The target was a CdiI immunity protein domain-containing protein from Bacillales.

Target sequence: MDHTPVLTRTAIDSLLSYLDSFQEPDREVGSFINGYLCESEEVAAFRRELNECGFLLVFDWHAWLNENEIYKDIAQNIDEQIQNADIDTLRKVMTCYVRGDRFNEGLFVSVIQNGIVAKILQRIQQLAAQWPS

Starting nanobody, numbered sequentially: DVQLVESGGGLVQPGGSLRLSCAASGFTISDYNMGWFRQAPGKEREFIGAISSFLGGKFYAVSEKGRFTISRDNSKNTLYLQMNSLRPEDTAVYYCAASRYLQRFQGLADYWGQGTLVTVSS

All structures and binding changes were computed, not measured, and reflect how a structure prediction model rated each variant's interface.

## Variant 1: CDR2

The predicted verdict on S53T with K58E was sharply reduced binding. Binder S53 had grazed the target's N104, and K58 had rested against its N114. The pair added a branch and reversed a charge, but no reliable pose emerged to show which mattered.

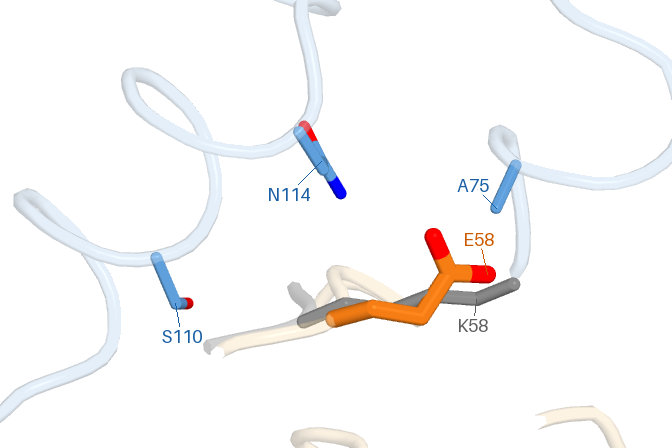
K58E overlaid on the earlier pose, with the old side chain gray, the new orange, and target A75, S110 and N114 blue. Here and below, any dashes link polar atoms that lie close in one sampled model; the text follows the consensus of the predictions, so the two can differ.

## Variant 2: CDR3

The Q103F and R104T replacements severely compromised predicted affinity. Both original residues had packed against target Y36, and Q103 had made backbone hydrogen bonds with target L37 and E105. The variant could not be placed confidently, perhaps because this arrangement was disturbed.

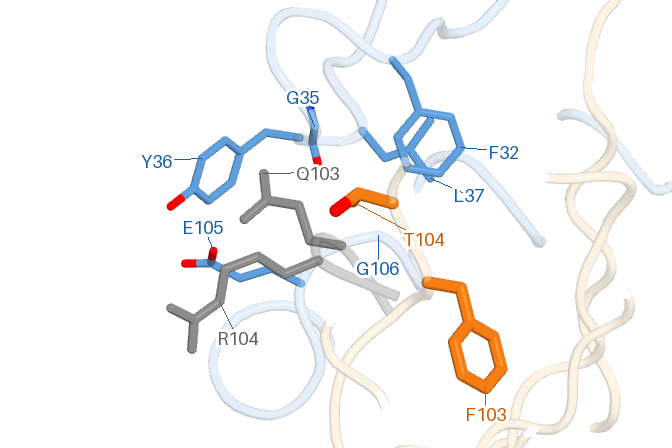
Q103F and R104T overlaid on the earlier pose, near target Y36, L37 and E105.

## Variant 3: CDR2 and CDR3

When G56S and Q106E were modeled, the complex was stabilized, and both were carried forward. Position 56 traded a backbone hydrogen bond to target N114 for a hydrogen bond to target D73, a natural partner for serine's hydroxyl. E106 still lay against target F32. Binder F54 also reached target W61, although the R72 salt bridge to target D73 was lost.

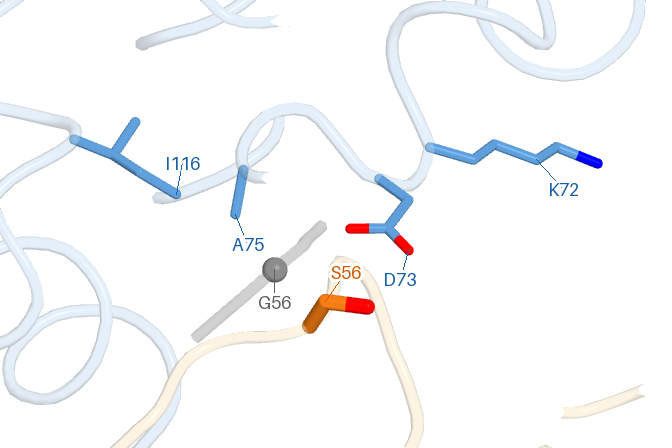
G56S beside target K72 and D73.

## Variant 4: CDR1 and CDR2

N33E with G57I was predicted to leave the nanobody binding far less tightly, with no dependable pose. N33 had hydrogen-bonded to target N104, while G57 lay close to target L107, S110 and V111. A longer, charged side chain may have spoiled that bond, or isoleucine may have lacked room.

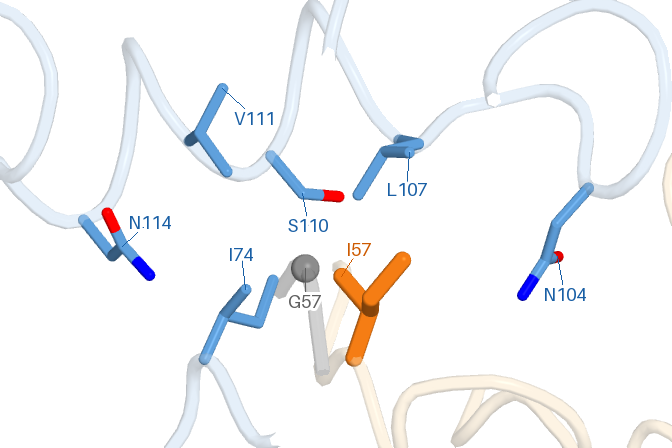
G57I among target L107, S110, V111 and N114.

## Variant 5: CDR3

In the model, the R104N and E106S variant seemed to bind much less strongly than the best design so far. R104 had packed against and hydrogen-bonded to target Y36, and E106 had touched target F32. Shorter side chains might have missed both rings, but the pose was too uncertain to tell.

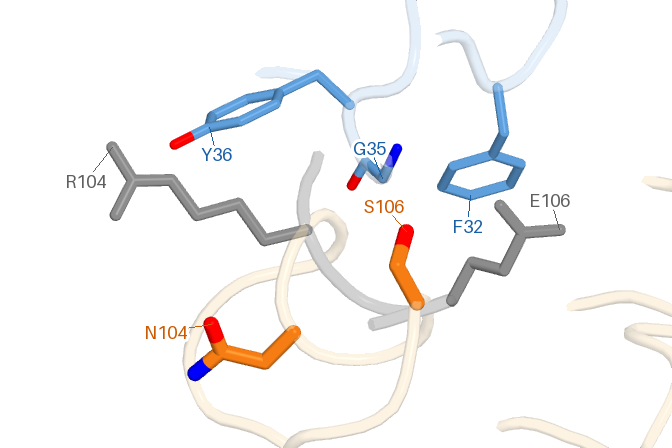
R104N and E106S overlaid on the earlier pose, near target F32 and Y36.

## Variant 6: CDR2 and CDR3

For S56G with Q103S, the computed verdict was reduced binding. Glycine gave up the hydrogen bond to target D73 and regained its backbone bond to target N114. S103 preserved the backbone pairing but no longer packed against target Y36, and binder E106 slipped off target F32.

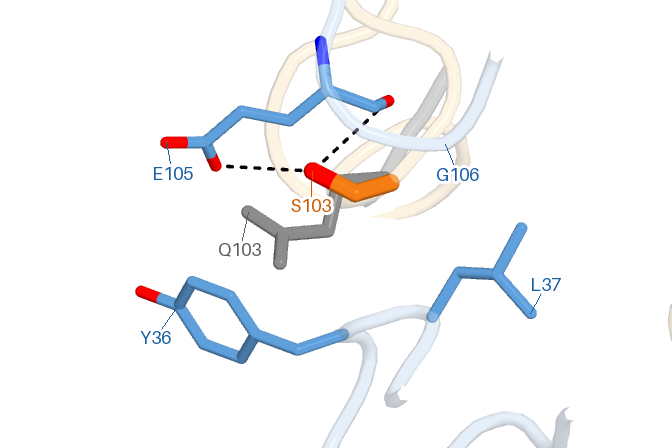
Q103S beside target Y36, L37 and E105.

## Variant 7: CDR2

The F54W and F59L replacements lowered predicted affinity. F54 had nestled against the target's W61, L65 and G100, whereas the larger tryptophan only skimmed its H62 and K72. Leucine at 59 picked up target V109 but lost target G30 and F32. Phenylalanine apparently matched these largely nonpolar surfaces better.

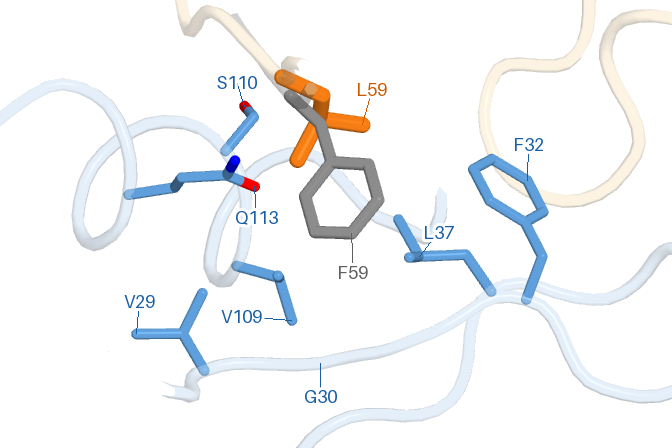
F59L with target F32, L37, V109 and Q113.

## Variant 8: CDR2 and CDR3

When F59W and G107H were modeled, the complex was greatly destabilized. Tryptophan lost touch with target G30 and S110, and histidine found no lasting partner. Binder Q103 also lost its backbone bonds to target L37 and E105, suggesting that the added bulk had displaced CDR3.

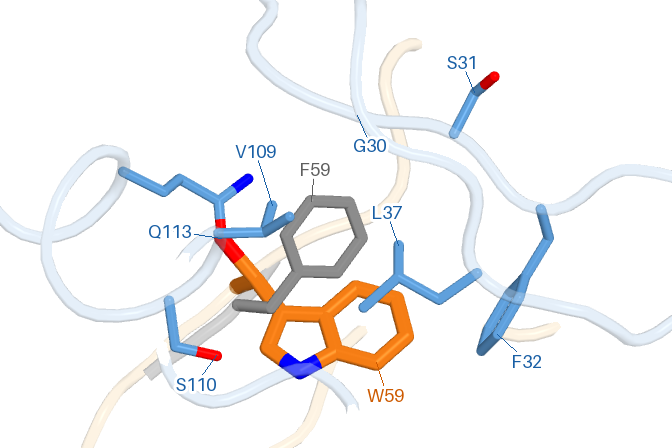
F59W with target G30, F32, L37 and Q113.

## Variant 9: CDR2 and CDR3

L55V with L102Y was expected to leave the binder holding on far less tightly. L55 had occupied a mostly hydrophobic site formed by target L65, K72, C96, Y97 and L107, while L102 had covered target G106. Valine may have been too short or tyrosine's hydroxyl unwelcome; without a trustworthy pose, the cause stayed open.

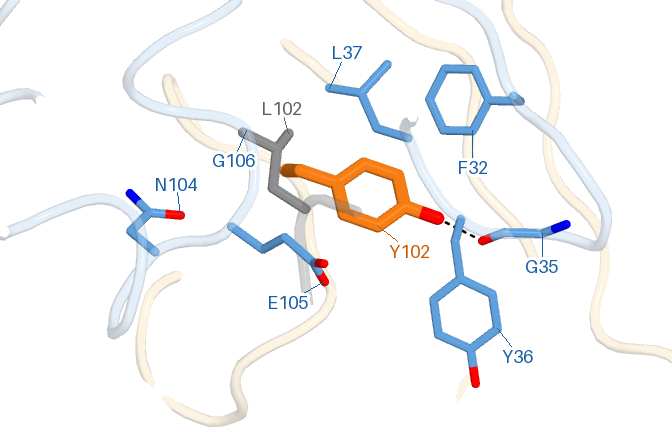
L102Y near target L37, N104 and G106.

## Variant 10: CDR2 and CDR3

The K58T and Q103A variant appeared in the prediction to bind more strongly than the best design so far, and took its place. Lysine had by now only brushed the target, whereas threonine hydrogen-bonded to its N114. Alanine retained the packing against target Y36 and the backbone bonds to target L37 and E105, so these did not require glutamine's long side chain.

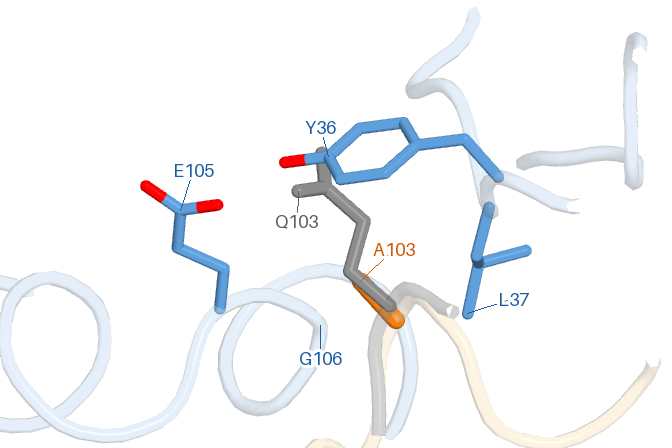
Q103A beside target Y36, L37 and E105.

## Variant 11: CDR2

The modeled verdict on S56G with T58F was greatly reduced binding. Both hydroxyls disappeared, along with the hydrogen bonds to target D73 and N114. Phenylalanine leaned on N114, but its ring could not supply the same polar interaction. Binder L55 also lost contact with target K72.

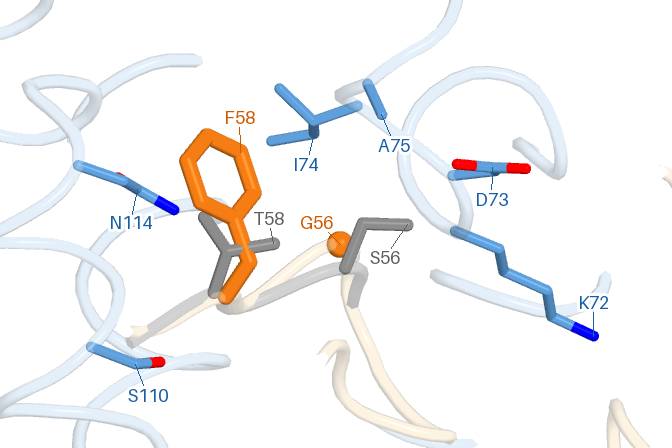
S56G and T58F near target D73 and N114.

## Variant 12: CDR2 and CDR3

The S52G and L102F replacements cut predicted affinity steeply. F102 spread over target L37, E105 and G106 but lacked leucine's backbone bond to target N104. S52 had made little contact, yet binder S56 and T58 both lost their hydrogen bonds to the target. Possibly a flexible glycine at 52 unsettled CDR2.

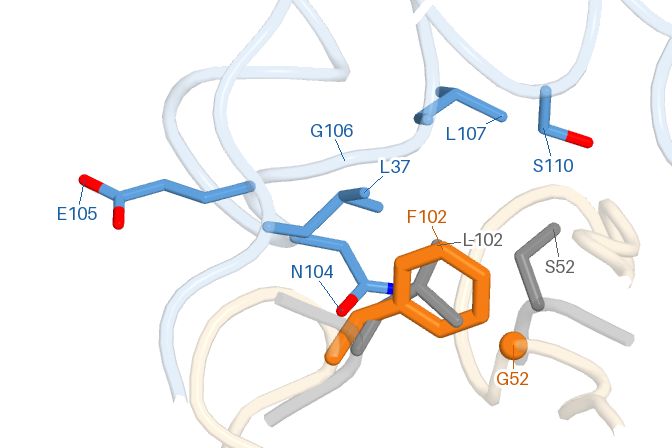
S52G and L102F near target L37, N104 and G106.

## Variant 13: CDR2 and CDR3

Modeling T58K with R100H strongly destabilized the complex. Restoring lysine removed the hydrogen bond to target N114, a plausible source of the decline. Position 100 only grazed target N104 with either side chain, so the contacts did not explain any contribution from histidine.

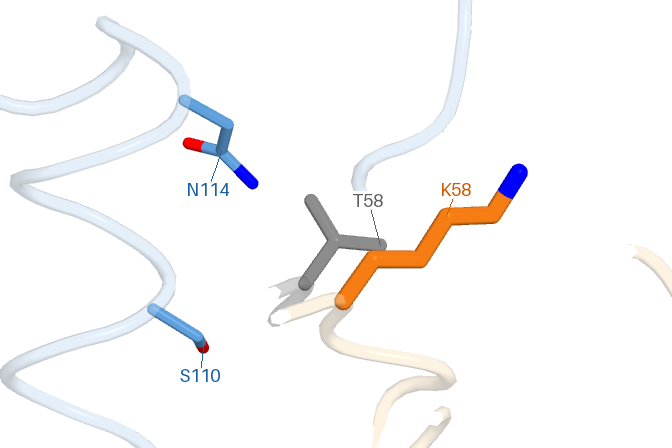
T58K beside target S110 and N114.

## Variant 14: CDR3

L102F with G107A was predicted to leave the nanobody binding more tightly, and both were kept. Phenylalanine extended the packing from target G106 to target L37 and S110, this time preserving the backbone bond to target N104. A107 made no consistent contact, and binder E106 left target F32. The contrast with variant 12 suggested that the ring's value depended on the accompanying replacement.

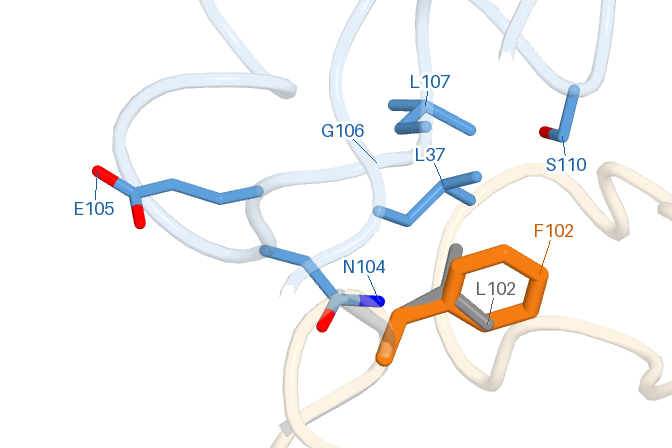
L102F with target L37, N104, G106 and S110.

## Variant 15: CDR3

The modeled A103L and R104F variant seemed to bind far less strongly than the best design so far. Leucine packed against target L37 but lost the backbone bond to it, and phenylalanine abandoned arginine's contact with target Y36. Binder framework residue K65 also let go of target P25 and Q113. Extra hydrophobicity apparently did not compensate.

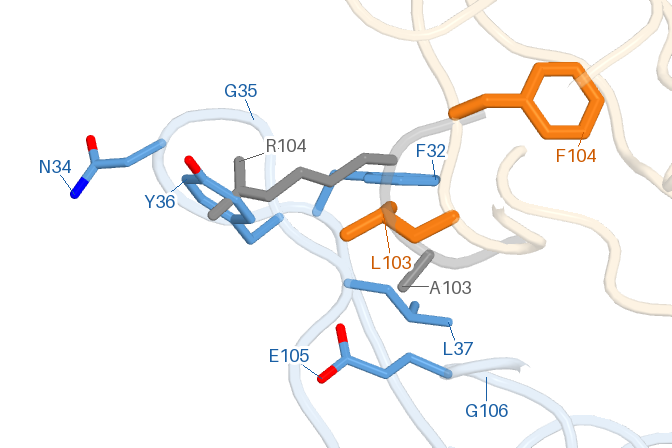
A103L and R104F near target Y36, L37 and E105.

## Variant 16: CDR2

The predicted verdict on F54I with S56G was essentially unchanged binding, and neither was adopted. Isoleucine moved from the target's W61 patch to its L107, while glycine exchanged the bond to target D73 for a backbone bond to target N114. The new contacts may have offset the losses.

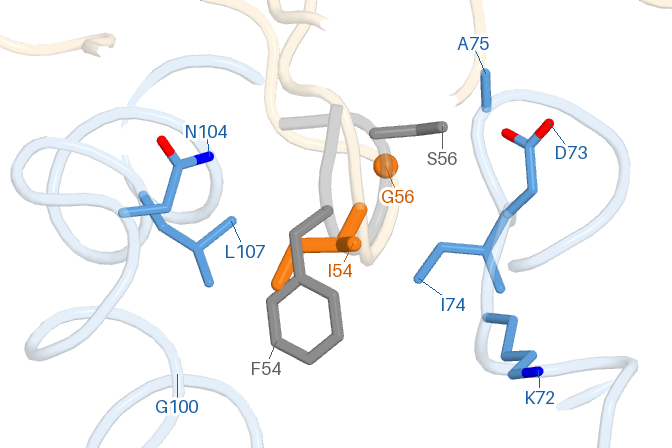
F54I and S56G near target D73, G100 and L107.

## Variant 17: CDR2

The T58Q and F59T replacements compromised computed affinity. Glutamine still hydrogen-bonded to target N114, and T59 bonded to target Q113, but the ring's packing against target G30 and S110 was gone. Binder Y60 and K65 also lost their hydrogen bonds to the target, suggesting a loosened framework contact.

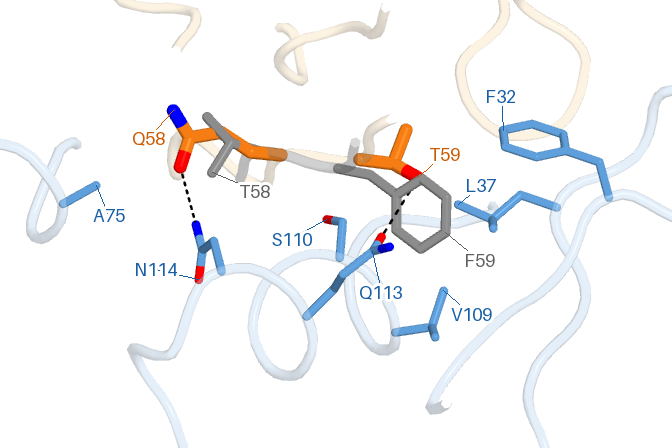
T58Q and F59T with target L37, Q113 and N114.

## Variant 18: CDR1 and CDR2

When N33Y and G57N were modeled, the complex was severely destabilized and had no convincing pose. As in variant 4, larger residues replaced both the asparagine bonded to target N104 and the glycine facing the target helix around S110. Crowding at either site was plausible.

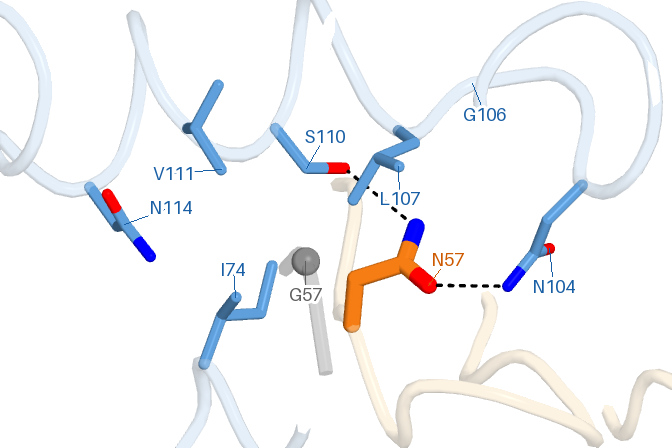
G57N among target L107, S110, V111 and N114.

## The resulting design

Variant 14 was the best overall, with far better predicted binding than the starting nanobody and a confidently modeled interface. It carried G56S, K58T, L102F, Q103A, Q106E and G107A.

Final sequence: DVQLVESGGGLVQPGGSLRLSCAASGFTISDYNMGWFRQAPGKEREFIGAISSFLSGTFYAVSEKGRFTISRDNSKNTLYLQMNSLRPEDTAVYYCAASRYFARFEALADYWGQGTLVTVSS

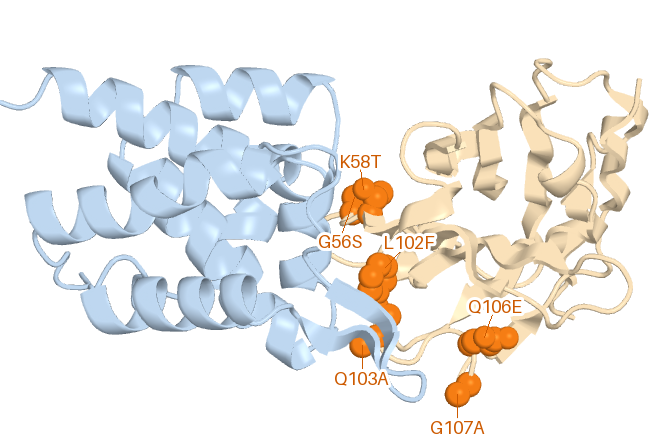
The final complex, with the target pale blue, the binder pale orange and the changed side chains as orange spheres.

Because replacements came in pairs, individual preferences remained inferences. The predictions favored well-fitted hydrophobic side chains on the binder: L55 in the site around target Y97, F59 and F102 against target L37 and S110, and F54 beside target W61, though isoleucine was tolerated at 54 alongside G56.

Around these, they favored short polar side chains, with N33, S56 and T58 hydrogen-bonding to target N104, D73 and N114, respectively. In CDR3, alanine sufficed at 103 for backbone pairing with target L37 and E105, next to a long R104 lying against target Y36. Framework residues F47, Y60 and K65 completed the interface.

The predictions argued against enlarging N33 or G57, replacing F59 or R104, putting glycine at 52, or placing bulky hydrophobic residues at 103. They favored added packing where it left the surrounding hydrogen bonds intact.